# Refining a minibinder against BamE, substitution by substitution

An asparagine sits in a proline-rich loop of outer membrane protein assembly factor BamE, from an unclassified Luteibacter. Our 83-residue starting binder reaches it with two helices, which also lie across the neighboring strands. All structures and binding effects here come from prediction, and none has been measured in a laboratory.

Target: MSKLDTVSGTEVTQEKLKSFQKGKTTRQEVIAALGHPPQKSEVLGNEVWTYPFTRITAMPTSPNVSESTVFEFDKKGVLLKAYKTGGTPGKSGNPMLDAAGM

Starting binder: MSKKLIKEVEAFEKIQRRNAQNRFKIIMKHSLAKVKKLLAAGEKKLAKQAMAAMKLEMKNFQAEQKTLKAHYKEKYDEARKQS

Computed backbone of the complex, before any changes:
């Protein structure tokens, strides 16, 4: 990462995303790792957290990055799935192919 | 039939799409500024490379929309099963 890049939000690497375990990781563990989510919603009785991230690259030939990491928890606060909705070119648009939690 | 659950998924989808679109607008503003600056400086080769980076950002946004659509479809299917 260039020190001249402008970043905002929370960057969740693929390695970090893989460290969260479906069926075991709790809301509190995600907060401990990433902090409180700036975006929370509820859909179909499940709580959904979104951690957006933006990088504006200093090098004009390097693509800017926009991604979000999404966590869904069951009613007991246990992780159902986690995935990315963006990120680096060529890998960022399909969470099923990116091996993000499902 | 659970029309309330379908509307709940619709509201969730609308917010997620708006947030993704807003972030993309910011990305494109910066990308266009980078290309404009390079063209003004006479840096045609670098400007072409910056335009290629911008096209990749657009492709990534399209891929993000497809990913989100798949997750919304899963939620719509789940909502319909509960009706």
């Amino acid at each position: 990462m260039s020190k001249l890049d402008t970043v905002s939000g929370t960057e969740v690497t693929q390695e970090k995303l893989k460290s969260f375990q479906k069926g075991k990781t709790t809301r509190q563990e995600v907060i401990a790792a990433l902090g409180h989510p700036p975006q929370k919603s509820e859909v179909l009785g499940n709580e959904v957290w979104t951690y957006p991230f933006t990088r504006i690259t200093a090098m004009p030939t390097s693509p800017n990055v926009s991604e979000s990491t999404v966590f869904e928890f069951d009613k007991k606060g246990v992780l159902l799935k986690a995935y990315k909705t963006g990120g680096t070119p060529g890998k960022s648009g399909n969470p099923m192919l990116d091996a993000a939690g499902m | 039939m659970s029309k309330k659950l379908i509307k709940e998924v619709e509201a969730f989808e609308k917010i997620q799409r708006r947030n993704a679109q807003n972030r993309f607008k910011i990305i494109m503003k910066h990308s266009l500024a980078k290309v404009k600056k390079l063209l003004a400086a006479g840096e045609k080769k670098l400007a072409k490379q910056a335009m290629a980076a911008m096209k990749l950002e657009m492709k990534n946004f399209q891929a993000e929309q497809k990913t989100l659509k798949a997750h919304y479809k899963e939620k719509y299917d789940e909502a319909r099963k509960q009706s």

The asparagine is target N64. Each step makes substitutions in the best design so far and is judged against that design.

## H71E

H71E in the binder's second helix increases predicted affinity. The histidine hydrogen-bonded to target K81 and rested on Y83. Glutamate keeps the Y83 contact and forms a salt bridge with K81, which probably outweighs the nearby negative charge of target E72. H71E is carried forward.

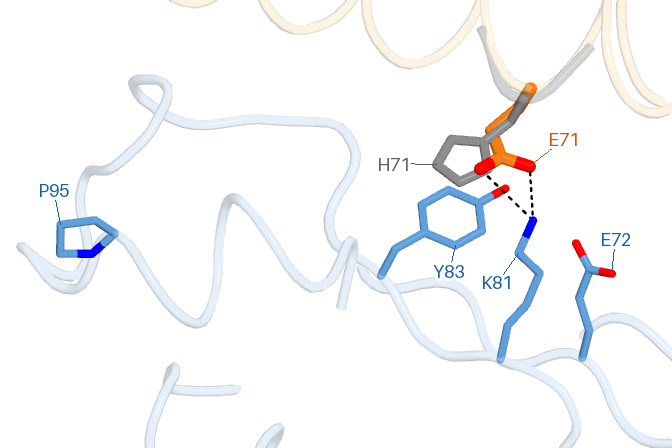
Binder H71E near target E72, K81 and Y83, with the old side chain gray, the new one orange and target residues blue. The close-ups each come from a single predicted structure, whose polar contacts are dashed; the description keeps to bonds found in a majority of the models.

## R23Y/K34G/L68M

In silico, the R23Y/K34G/L68M variant's affinity declines sharply. In the first helix, tyrosine lies against target P52 and S66 but loses the arginine's hydrogen bonds to S66 and S68. Glycine gives up the lysine's bonds to target T57 and N64, and may loosen the helix. In the second helix, methionine only grazes target T85. Any of these losses could contribute.

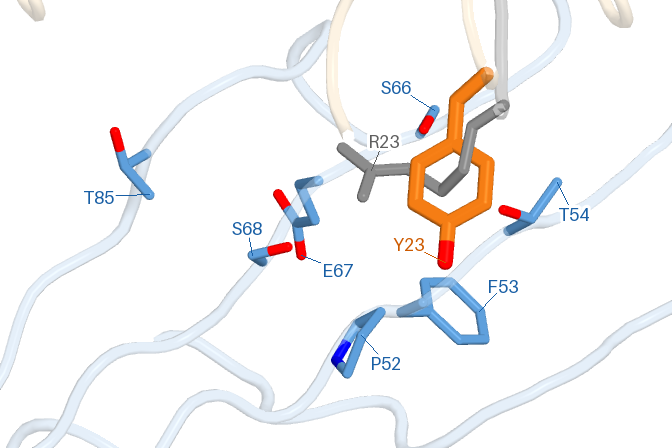
Binder R23Y beside target P52, S66, E67 and S68.

## Q16M/E57Q/E71H

The binder is changed by Q16M/E57Q/E71H, with no net effect on predicted binding. Methionine trades a hydrogen bond to target T50 for contact with V70. Glutamine at 57 still bonds to the backbone of target N64, but no longer to its side chain. Histidine returns to hydrogen bonding with target K81. Gains and losses may cancel, and E71 stays.

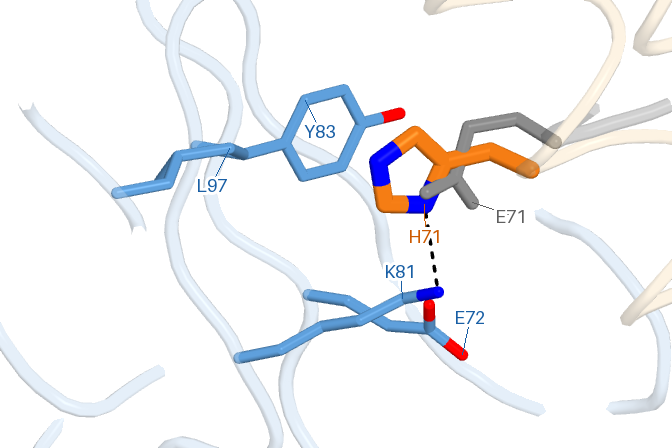
Binder E71H among target E72, K81, Y83 and L97.

## I27E

The I27E variant is predicted to be a weaker binder than the best design so far. Isoleucine, in the first helix, lay against target N64 and S66, whereas glutamate touches only N64. The likely cost is placing a charge in the interface without a partner.

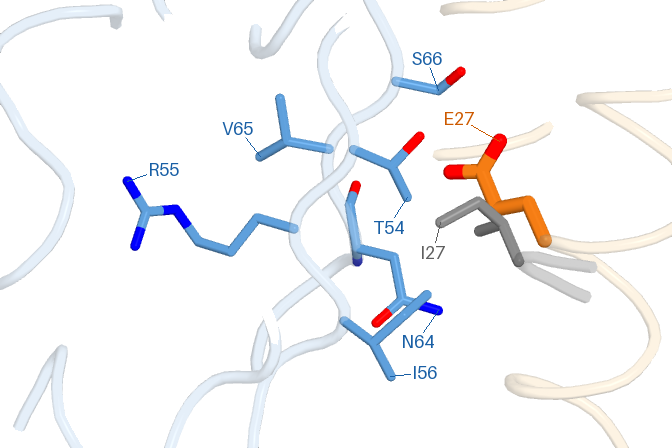
Binder I27E next to target I56, N64 and S66.

## V9A/L38A/T67I

With V9A/L38A/T67I, computed affinity roughly matches the best design so far. The alanines give up the first helix's contacts from position 9 to target L44 and from 38 to P60. Isoleucine settles against target T85, which threonine only brushed. Either the lost contacts matter little or the new one compensates.

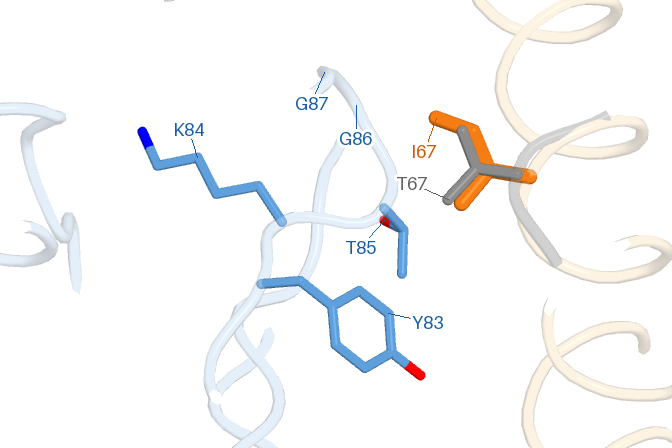
Binder T67I facing target Y83, K84 and T85.

## Q16F

In silico, Q16F lowers affinity. Phenylalanine reaches target V48 and V70 on the strands, but cannot make glutamine's hydrogen bond to T50. Methionine also lacked that bond in a variant that held level, so the rigid ring's bulk may be the greater problem.

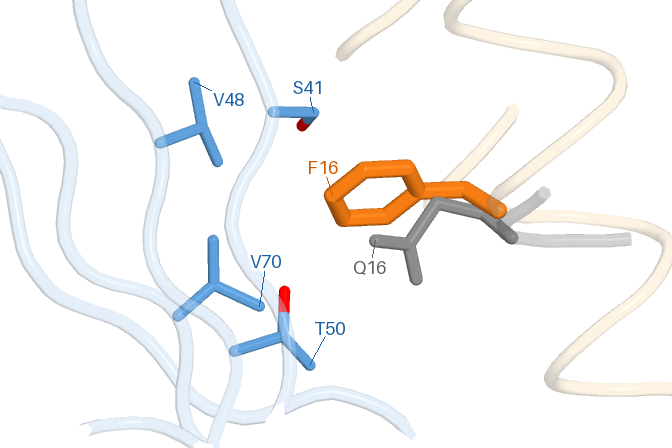
Binder Q16F over target V48, T50 and V70.

## N19D/R23K/K34H

Changing the binder by N19D/R23K/K34H leaves predicted binding about where it was. Aspartate keeps the hydrogen bond to target Q39 and adds one to S68. Lysine at 23 also bonds to S68 and lies along target P52, T54, S66 and E67, suggesting that it can stand in for arginine. Histidine at 34 touches target P60 but loses the bonds to T57 and N64, which are evidently dispensable in this combination.

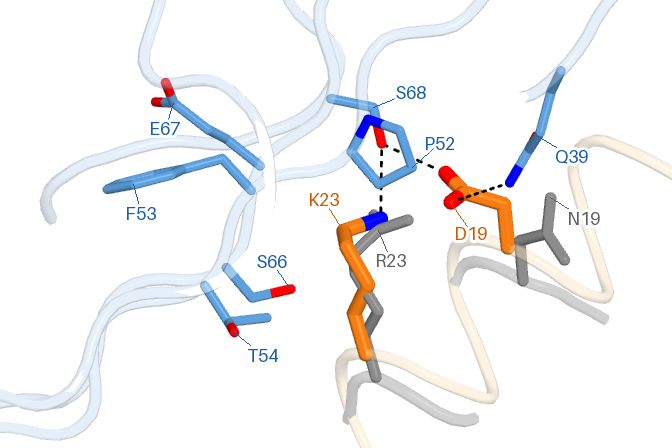
Binder R23K and N19D near target Q39, P52, S66 and S68.

## Q16H/R23N/I27Q

The Q16H/R23N/I27Q variant is expected to bind far more weakly. Histidine loses the hydrogen bond to target T50, and asparagine seems too short to bond with S66 and S68 as arginine did. Glutamine at 27 gains a bond to the backbone of target N64, but the binder shifts on the target and other contacts break. No single substitution can be blamed.

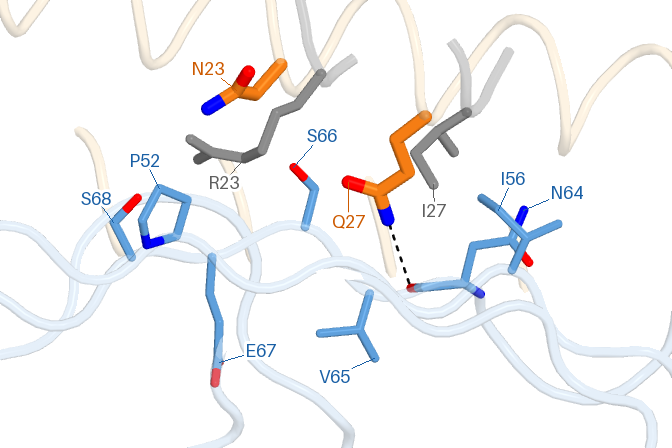
Binder R23N and I27Q along target N64, S66 and S68.

## I27N/E57T/Q62K

With I27N/E57T/Q62K, predicted affinity falls steeply. Asparagine hydrogen-bonds to target N64 but loses touch with S66. Threonine hardly reaches target P63 and N64, where glutamate bonded to both the backbone and side chain of N64. Binder position 62 has no stable contact before or after, so the disruption around N64 is the likelier cause.

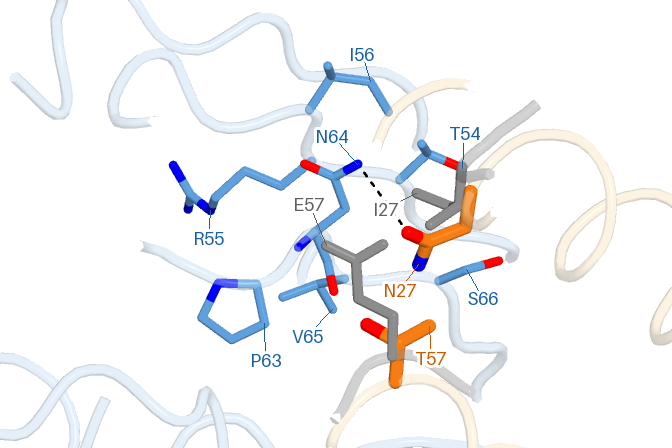
Binder I27N and E57T around target P63, N64 and S66.

## S31Y/L38F/E57L

In silico, the S31Y/L38F/E57L variant's affinity declines. Tyrosine keeps serine's hydrogen bond to target N64 and also meets P95 and M96. Phenylalanine leaves target P60, and leucine abandons N64 for P95. The binder moves, and its I27 loses hold of the target. The new hydrophobic contacts apparently do not repay the lost fit against the loop.

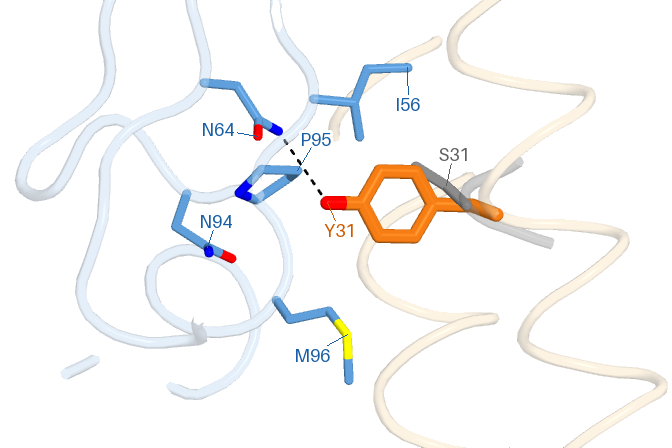
Binder S31Y near target N64, P95 and M96.

## I27V/E57D/A63N

The binder is changed by I27V/E57D/A63N, and predicted binding is enhanced. Valine stays against target N64, though no longer S66. Aspartate preserves glutamate's hydrogen bonds to N64 and its contact with P63. Asparagine at 63 loses alanine's contact with target P89.

Nearby, binder A53 gains contact with target T61 and S62, and binder N60 bonds to the backbone of S66. The shorter side chains at 27 and 57 may let the helices sit closer, though no substitution is tested alone. All three are carried forward.

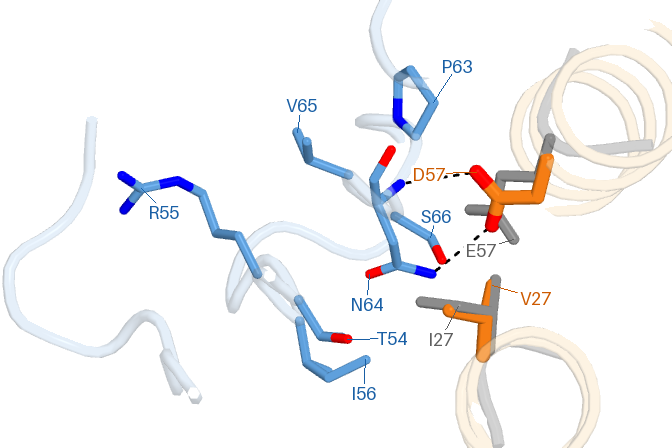
Binder I27V and E57D around target P63, N64 and S66.

## V27T/E64D/E71L

The V27T/E64D/E71L variant is predicted to bind much like the best design so far. Threonine only skims target N64. Aspartate moves a hydrogen bond from target T85 to the backbone of G86. Leucine loses the salt bridge to target K81 but touches Y83 and L97, so hydrophobic contact may substitute for the charge pair. None is kept.

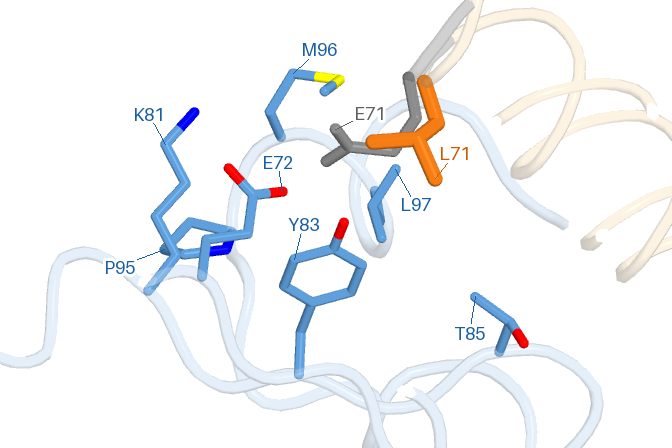
Binder E71L among target K81, Y83 and L97.

## I15V/R23E/A79T

With I15V/R23E/A79T, computed affinity drops far below the best design so far. Valine loses a marginal contact with target Q39 and S41, while threonine gains one with L44. Glutamate at 23 bonds to target T54, replacing arginine's network with S66, S68 and the E67 backbone. This charge reversal is the main suspect, since tyrosine and asparagine here also accompanied large predicted losses.

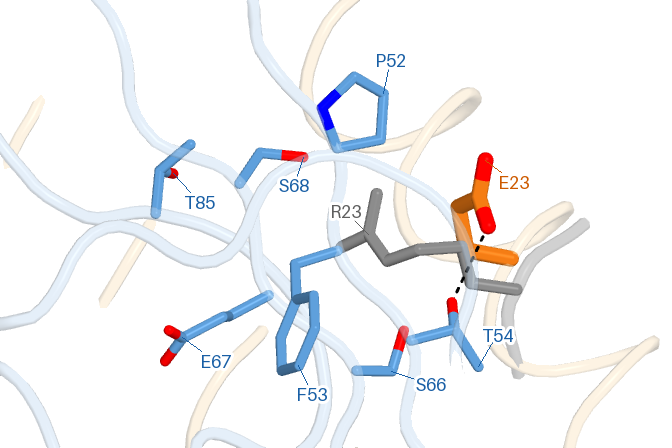
Binder R23E near target T54, S66, E67 and S68.

## N19L

In silico, the N19L variant's affinity is on par with the best design so far. Leucine exchanges a hydrogen bond to target Q39 for packing against Q39 and T50. This spot seems to accept either kind of contact, and N19 stays.

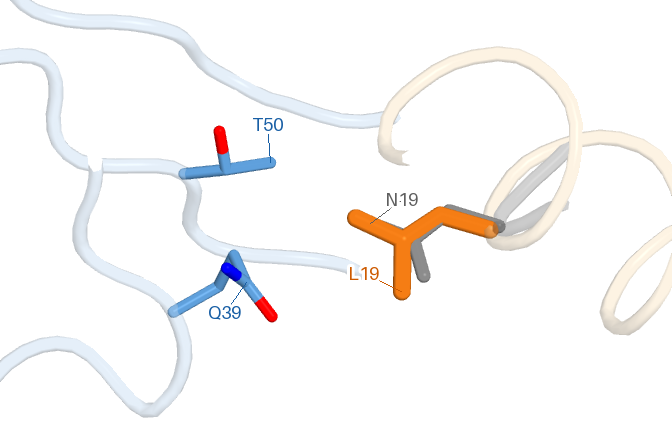
Binder N19L beside target Q39 and T50.

## Q16I/Y72F/K75Y

Changing the binder by Q16I/Y72F/K75Y strengthens predicted binding. Isoleucine drops the hydrogen bond to target T50 and only lightly meets V70 and T85. Binder position 72 makes no lasting contact in either form.

Lysine at 75 formed a salt bridge with target E72 but also sat near the positive K81. Tyrosine removes both interactions, stays against target V43 and hydrogen-bonds to Y83. That exchange plausibly helps, although its share is not isolated. All three substitutions are carried forward.

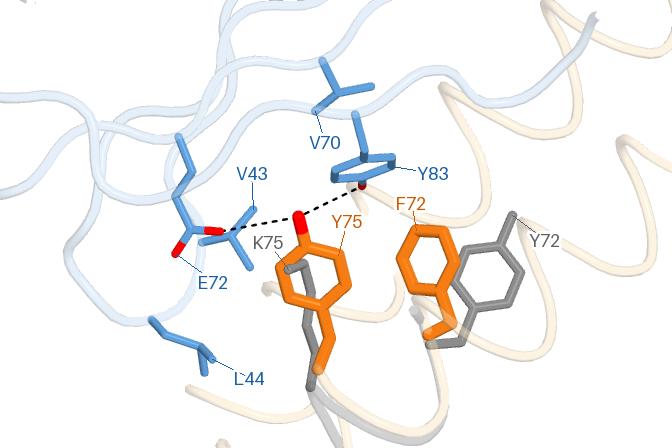
Binder K75Y and Y72F, with target V43, L44, E72 and Y83.

## F12V/K69R/K73Q

The F12V/K69R/K73Q variant is expected to be a weaker binder. Phenylalanine, early in the first helix, spanned target S41, V43 and V48, while valine reaches only V43. Binder positions 69 and 73 stay clear of the target, so the lost coverage at 12 is the probable cause.

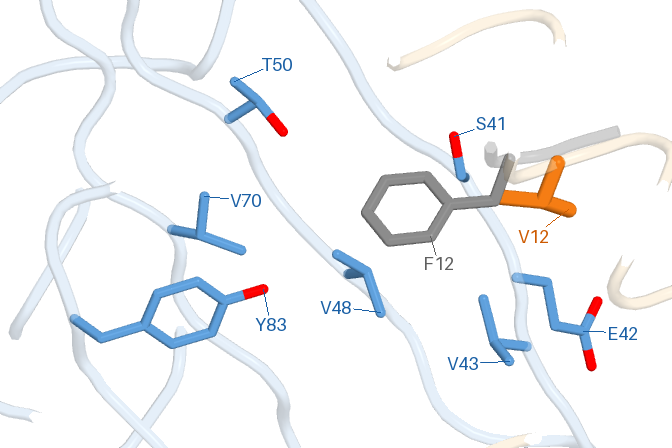
Binder F12V over target S41, V43 and V48.

## V9I

With V9I, predicted affinity is essentially unchanged. Valine rested on target L44, and isoleucine only brushes V43 and L44. Together with the earlier alanine variant, this suggests that side-chain size matters little here. V9 stays.

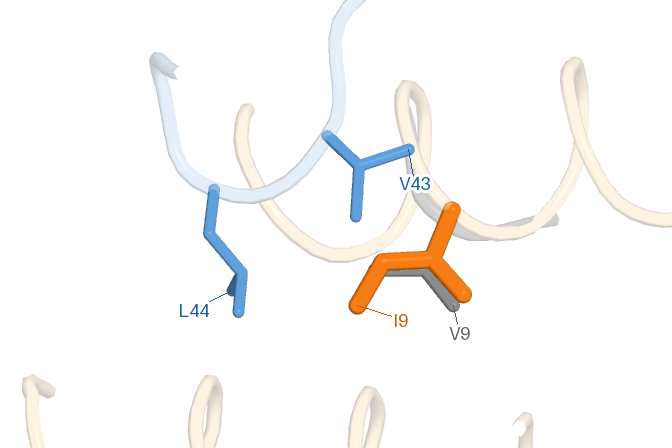
Binder V9I beside target V43 and L44.

## K34Y/L56F/Y75L

In silico, K34Y/L56F/Y75L reduces affinity. Tyrosine at 34 loses the hydrogen bonds to target T57 and N64, and phenylalanine loses leucine's contact with P63. Leucine at 75 touches target V43, L44, M96 and L97 but cannot bond to Y83. The binder also shifts, so the loss may reflect poorer overall fit as much as any one contact.

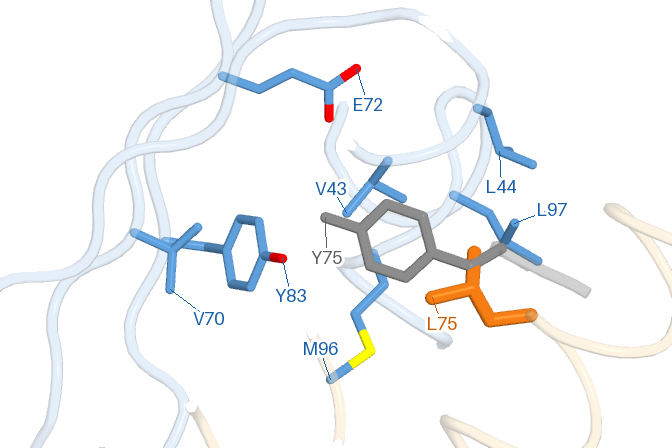
Binder Y75L among target V43, L44, Y83, M96 and L97.

## The resulting design

The best design overall carries Q16I/I27V/E57D/A63N/H71E/Y72F/K75Y. It is predicted to bind far better than the start, with a confidently modelled interface.

Final binder: MSKKLIKEVEAFEKIIRRNAQNRFKIVMKHSLAKVKKLLAAGEKKLAKQAMAAMKLDMKNFQNEQKTLKAEFKEYYDEARKQS

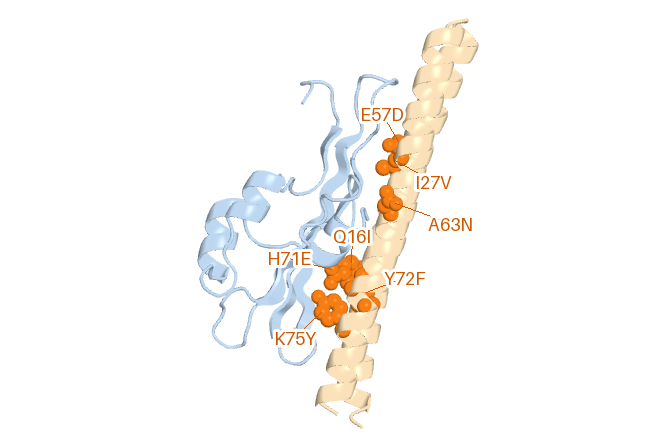
The final complex, with the target pale blue, the binder pale orange and side chains that differ from the start as orange spheres.

## What this target wants from a binder

Around target N64, the predictions favor a compact fit, with a small branched hydrophobic residue at binder position 27 and aspartate at 57 to bond with the asparagine. Binder S31 and K34 add hydrogen bonds there, although a variant with histidine at 34 holds level.

On the strands, they favor a long, positively charged side chain at binder position 23 reaching target S68, and phenylalanine at 12 covering V43 and V48. Glutamate at 71 pairs with target K81, though leucine is tolerated in combination. Tyrosine at 75, bonding to target Y83, belongs to the best combination. Binder positions 9 and 19 appear permissive.

The predictions argue against glutamate at 27, phenylalanine at 16 and shrinking F12. With less certainty, because the substitutions come in groups, they also disfavor losing the positive charge at 23, amides at 27, residues at 57 that cannot bond to target N64, and new aromatic rings against the proline-rich loop.